Student: The target is bacterial riboflavin synthase: MFTGIIEEVGTVRAVARRGDVTRLEVAAALTLEGSDRGASVAVSGVCLTVIGRAPDGLAFEMGPETLARTALGALRPGAAVNLERPLRFGGSLGGHLVLGHVDGTGTVEAVTRVESTARVRIAFRDRGLAPLLIPQGSVAVDGVSLTVASLDEAAFEVMLIPHTLAVTTLGRLAAGRAVNIETDVIGKYVQRSLAVKGA

The starting minibinder is: SDKEMLKEVKELVKLQVMMWEEGLKNFIENLKEIPEEVKDVKLMLKKIKELIKVVDKKKDLKLLVKEYFRLSKTYKKLEKFVEENQ

Backbone model:
Amino acid sequence: MFTGIIEEVGTVRAVARRGDVTRLEVAAALTLEGSDRGASVAVSGVCLTVIGRAPDGLAFEMGPETLARTALGALRPGAAVNLERPLRFGGSLGGHLVLGHVDGTGTVEAVTRVESTARVRIAFRDRGLAPLLIPQGSVAVDGVSLTVASLDEAAFEVMLIPHTLAVTTLGRLAAGRAVNIETDVIGKYVQRSLAVKGA
Amino acid sequence: SDKEMLKEVKELVKLQVMMWEEGLKNFIENLKEIPEEVKDVKLMLKKIKELIKVVDKKKDLKLLVKEYFRLSKTYKKLEKFVEENQ
């Protein structure tokens, strides 16, 4: 369970296929603490299990489903990823509930600077995600908790404040970039409730 | 099943309430003047915690979810206020 408040931007050091799984190695510093073998870490919003440690990094395995359903399938050495450890007692709590179970991907259509902020329009790869978003509600983009600024059937927009631009991979977004999307889990139950209304 | 869905939603809302309660404590510690939204959030948290105890049917779930999103919006206003006044 995560919050969508990124603790650190890691760097991919290696991506290597090992049979039917892929090993991902990520340089990390702050995230090393408490991330022993078997621990969970959100990697750009994808909950992965630590399978190994180095003095300056963590190793994970990704199955075919993760590679196919998330933007992690496109990672190459040198790529930046958002890192977050699981929710901890006494930690700073912003954001919203983020499971680390990506619902789908989107493509950045536009990044528009608005003074010290940025407006980002993200097109859904699967338009079935649109009903799961709520205007003014929460969404996680590459594991970053954000507010839905606007929404239509094809896309949504978010506003990125200076802090988010500085301390997450979202400051590096450009048109054409794929991103992970996790909708608010409570929003999924709203959609189910609306479907039952028709009965 | 409806009972499994209800149990899962209740547990998720409980976790989110814990996050909001901890965040609210942090906001109060960092503010010189306490805005009305703090009182509103406290009342909404109390209401949601009581709803969780009594939610037993799908119709009760709709009320819980409605109050959840009302609180979420009010809490986001408070976050913005705190950010602007630090």

Tutor: Every structure and change in binding here is predicted, not measured.

Student: Binder Leu15 and Gln16 rest against target Leu97, with Gln16 hydrogen-bonding to its backbone. Where does L15A/Q16F land relative to the start?

Tutor: Below it in predicted binding, with no reliable placement on the target. Alanine offers less surface and phenylalanine cannot make that bond, so either may be responsible.

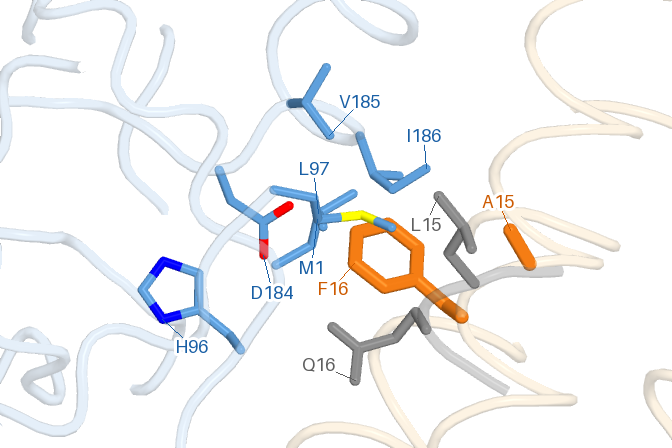
L15A/Q16F near target His96 and Leu97, with old side chains gray, new ones orange and target residues blue. In every panel, a dashed line is a polar contact in that particular model; the text goes by what most predictions agree on, which may be fewer bonds.

Student: Binder Met19 contacts target Thr3, Leu87, His96 and Leu97. Binder Lys58 grazes target Val196, and binder Lys76 hydrogen-bonds to target Ser138 and Thr147. Does M19V/K58M/K76G reduce the hold?

Tutor: Yes, the predicted hold is reduced and the binding position uncertain. Valine may lack methionine's reach, and glycine gives up lysine's side-chain bonds.

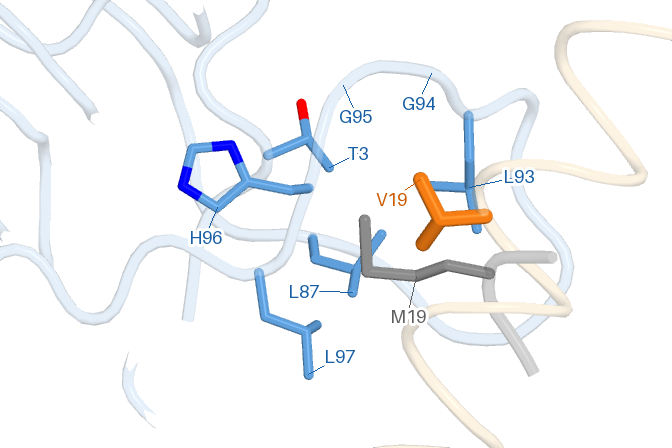
M19V near target Thr3, Leu87, His96 and Leu97.

Student: Binder Glu22 touches target Leu93, while binder Leu31, in a loop, makes no lasting contact. Should E22K/L31E keep, gain or lose binding?

Tutor: It is expected to keep it. Binder Lys22 meets target Phe89, and binder Phe27 and Tyr75 cover target Leu93, perhaps compensating. The starting design stays.

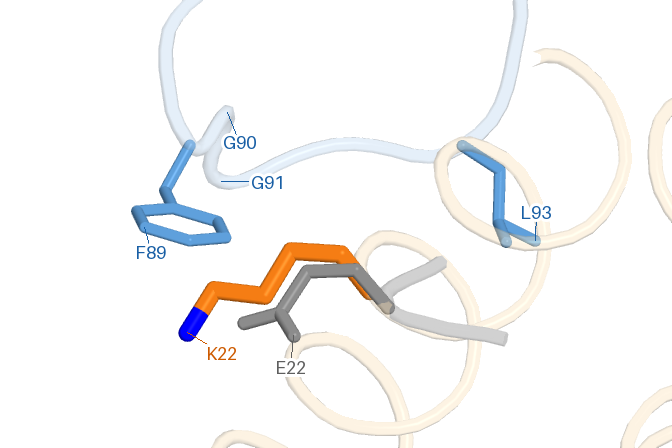
E22K near target Phe89 and Leu93.

Student: Binder Gly23 and Glu83 only brush target Leu93 and Ile161, respectively. What happens with E22Q/G23F/E83I?

Tutor: Predicted binding is roughly unchanged. Binder Phe23 nestles against target Thr3, Leu87 and Leu93, and binder Ile83 against target Ile161 and His163. Binder Lys76 trades its hydrogen-bond partners for target Ser145, possibly offsetting those gains.

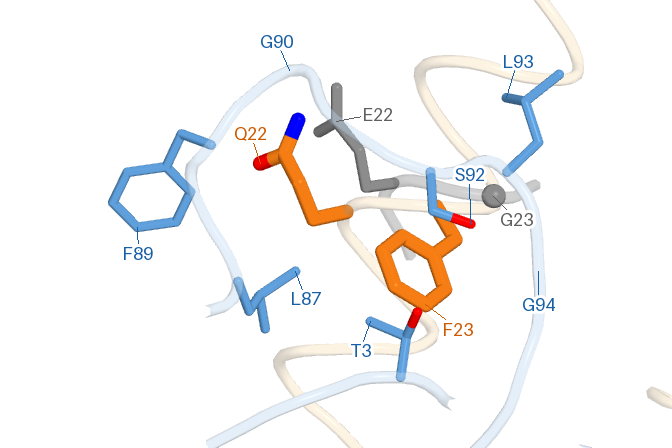
E22Q/G23F near target Thr3, Leu87, Phe89 and Leu93.

Student: Binder Leu12 sits against target Leu97, Val185 and Ile186, and binder Tyr68 hydrogen-bonds to target Asp184. Does L12I/Y68R/K76L tighten or loosen the modelled complex?

Tutor: It loosens it greatly, leaving no dependable arrangement. Losing the tyrosine ring or lysine's hydrogen bonds could explain that, but the edits aren't separated.

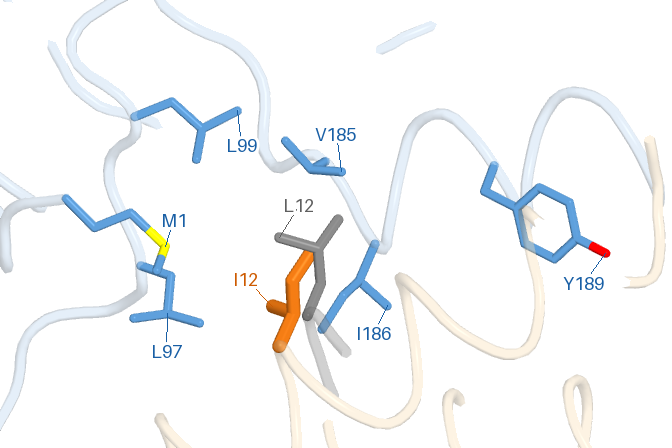
L12I near target Leu97, Val185 and Ile186.

Student: Binder Glu8 hydrogen-bonds to target Tyr189. Where does E8L/L12K land relative to the best design so far?

Tutor: Below it, with no trustworthy predicted complex. Leucine cannot make that bond, and lysine probably puts a charge into a hydrophobic patch.

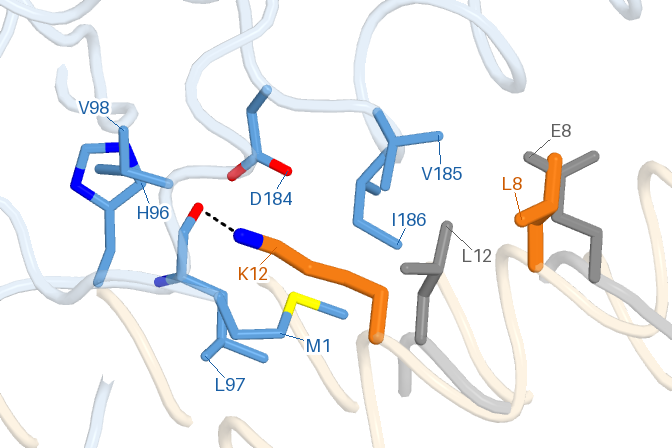
E8L/L12K near target Leu97, Val185 and Ile186.

Student: Binder Val65 lies against target Ile186 and Val190. Does M19D/V65F weaken the hold?

Tutor: Yes, the predicted hold is far weaker, and the placement is unresolved. Burying aspartate where methionine sat is probably costly, and phenylalanine may crowd the target helix.

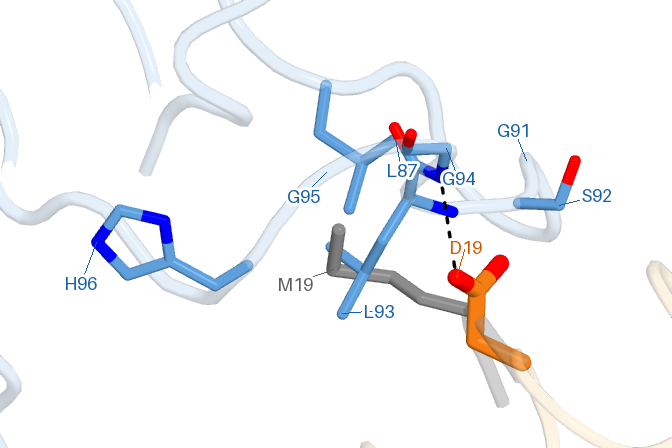
M19D near target Leu87, Leu93 and His96.

Student: Binder Lys62 skims target Lys197, and binder Glu79 skims target Gly94 and Gly95. Is L15N/K62R/E79S expected to keep, gain or lose binding?

Tutor: It is expected to lose binding, with no clear bound position. Polar asparagine may suit target Leu97 poorly, though the other edits could contribute.

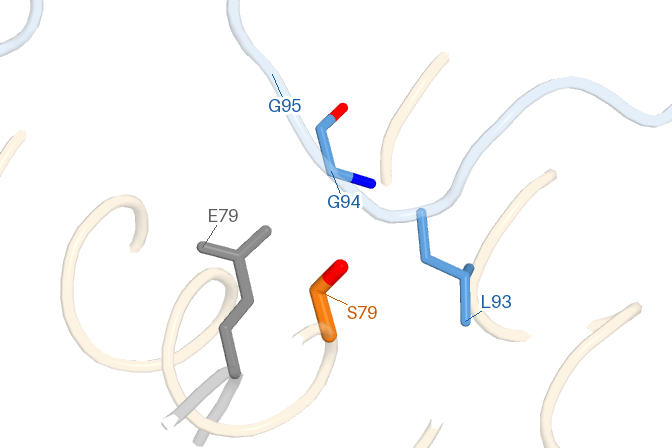
E79S near target Leu93, Gly94 and Gly95.

Student: What happens with L12S/Q16M/K76L, which replaces side chains contacting target Leu97, Ile186 and Ser138?

Tutor: Predicted binding gets much weaker, and no convincing complex emerges. Removing hydrophobic bulk and hydrogen bonds together likely undermines both contacting helices of the binder.

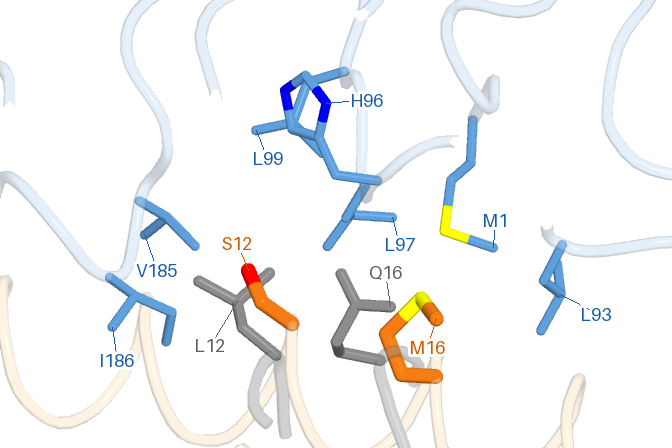
L12S/Q16M near target His96, Leu97 and Ile186.

Student: Binder Pro35 lies in a loop without steady target contact. Does L12I/P35D/K62E tighten or loosen the complex?

Tutor: Neither, in the model. Binder Ile12 keeps leucine's partners and adds target Tyr189. Since isoleucine is tolerated here, the earlier L12I/Y68R/K76L loss probably owes more to the other two edits.

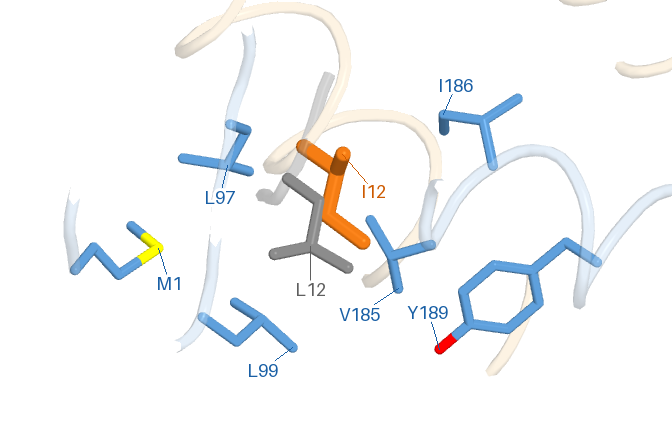
L12I near target Leu97, Ile186 and Tyr189.

Student: Where does L12M alone, in that same hydrophobic patch, land?

Tutor: On par in predicted binding, so the start remains the best design so far. Binder Met12 keeps only target Leu97, while binder Leu15 picks up target Met1, perhaps making up the difference.

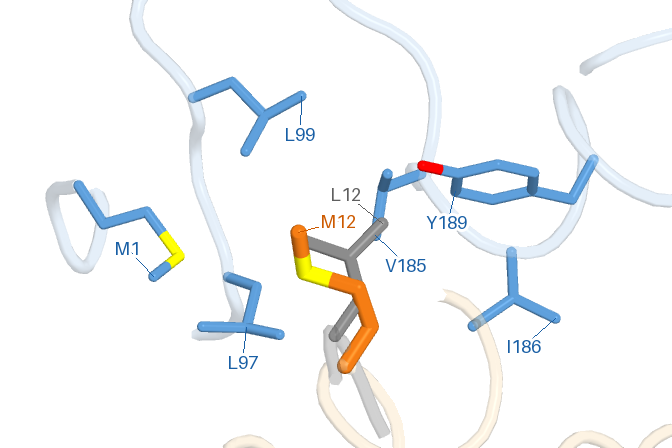
L12M near target Met1, Leu97 and Val185.

Student: Binder Met18 has no regular target partner, while binder Lys76 bonds to target Ser138 and Thr147. Does M18K/K76N reduce the hold?

Tutor: No, the predicted hold becomes far firmer, and both edits carry forward. Binder Lys18 lies against target Phe89, and binder Asn76 hydrogen-bonds to target Ser138 and the backbone of target Gln136. Binder Val13 also reaches target Ile186. The short amide may fit that strand region better, while lysine's long carbon chain can cover an aromatic ring. Neither edit can be credited alone.

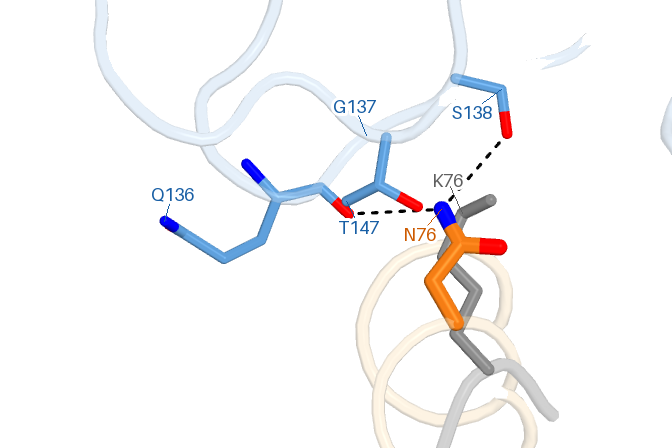
K76N near target Gln136, Ser138 and Thr147.

Student: Binder Ser1, Phe27 and Val55 make no persistent target contact. Should adding S1G/F27H/V55S keep, gain or lose binding?

Tutor: It is predicted to gain, becoming the best design so far. The new residues don't engage the target either. Binder Asn76 now touches target Thr147, but the contacts don't really explain the gain.

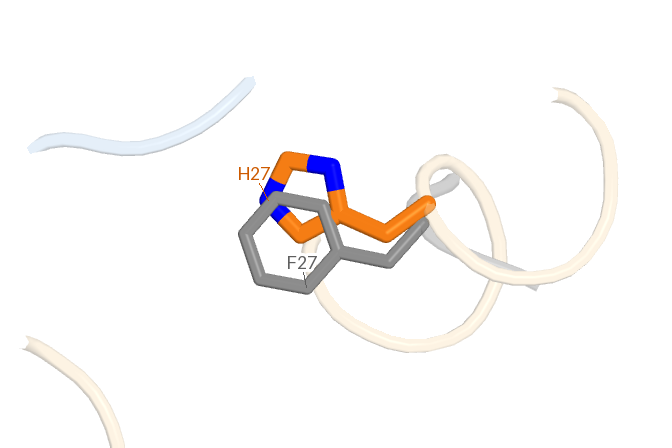
F27H, with no target residue close enough to draw.

Student: Binder Lys58 now grazes target Ser193, Val196 and Lys197. What happens if we go with K58P?

Tutor: Predicted binding improves, and the edit is kept. Binder Pro58 only brushes target Val196, but binder Leu61, Lys62 and Phe69 gain contact with target Ser193, Leu194 and Val190, respectively. Binder Glu8 loses a salt bridge to target Arg192. Proline restricts the backbone and may settle the binder's third helix against the target.

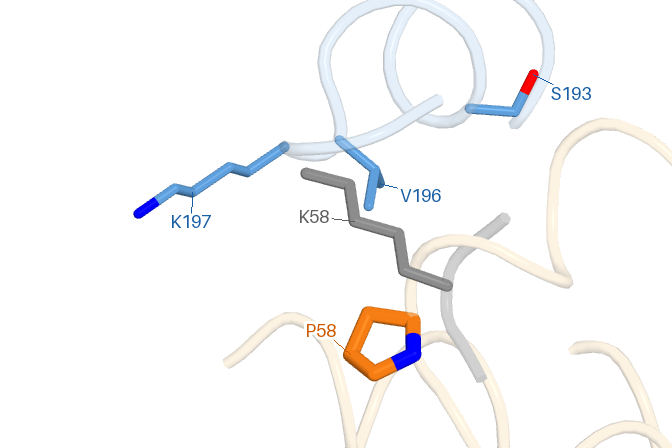
K58P near target Ser193, Val196 and Lys197.

Student: Binder Leu15 touches target Met1 and Leu97, and binder Phe69 covers target Ile134, Asp184, Ile186, Gly187 and Val190. Does L15F/F69S tighten or loosen the modelled complex?

Tutor: It loosens it. Binder Phe15 adds target Leu87, but binder Ser69 hardly reaches target Ile134 and Val190, and binder Lys18 and Met19 lose target Phe89. Giving up the ring's broad hydrophobic contact probably outweighs the addition.

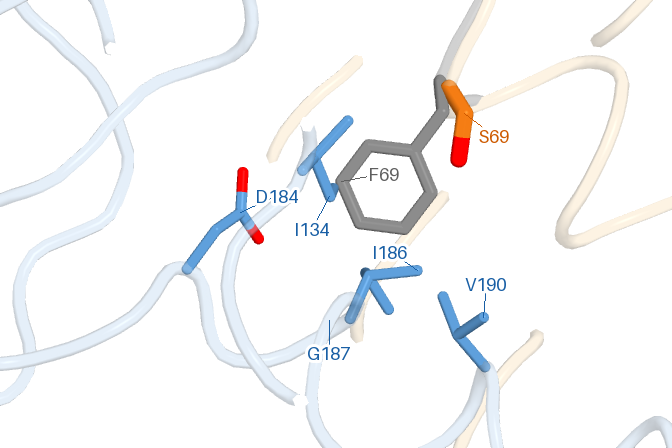
F69S near target Ile134, Ile186 and Val190.

Student: Binder Gln16 bonds to the backbone of target Leu97, and binder Asn26 to target Ser92. Where does Q16N/N26S land relative to the best design so far?

Tutor: On par in the prediction, so it isn't adopted. Both shorter side chains keep those hydrogen bonds, which may be why little changes.

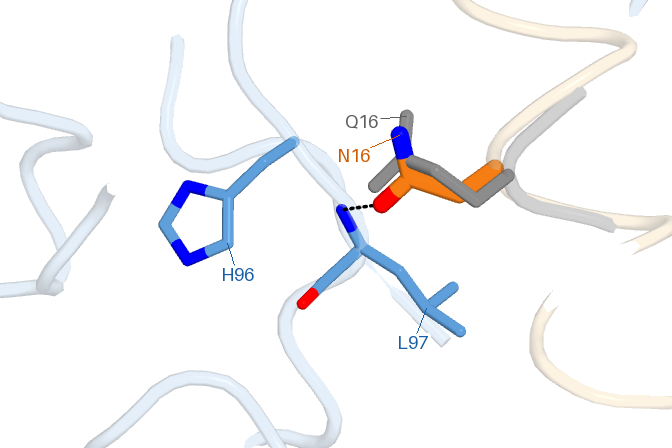
Q16N near target His96 and Leu97.

Student: Which design is best overall?

Tutor: The one carrying S1G/M18K/F27H/V55S/K58P/K76N, with a confidently modelled interface and far better predicted binding than the start: GDKEMLKEVKELVKLQVKMWEEGLKNHIENLKEIPEEVKDVKLMLKKIKELIKVSDKPKDLKLLVKEYFRLSKTYNKLEKFVEENQ

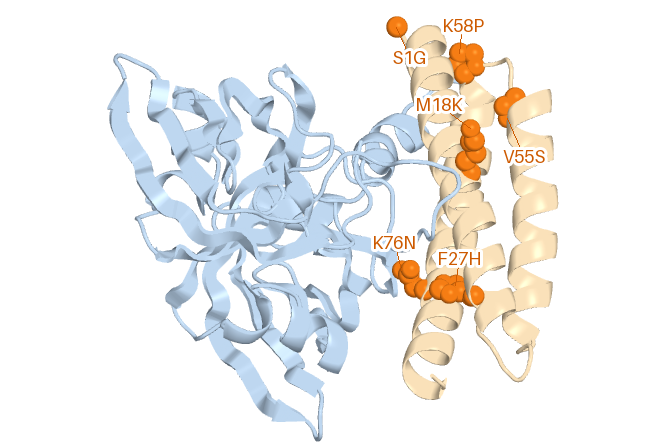
The final complex, with the target pale blue, the binder pale orange and changed side chains as orange spheres.

Student: What does this target want from a binder?

Tutor: The predictions favor two helices presenting hydrophobic side chains edged by hydrogen bonds. On the binder's first helix, Leu12, Leu15 and Met19 surround target Leu97, with isoleucine or methionine tolerated at position 12. An amide at binder position 16 bonds to the target backbone there. On the third helix, binder Val65, Tyr68 and Phe69 cover the region around target Ile186, with the tyrosine bonding to target Asp184.

They also favor binder Lys18 by target Phe89 together with binder Asn76 by target Gln136 and Ser138, plus proline at binder position 58. They disfavor variants with small or polar residues at binder positions 12, 15, 19 or 69, or without hydrogen-bonding side chains at 16 or 76. Those losses all come from combined edits, so each position's share remains an inference.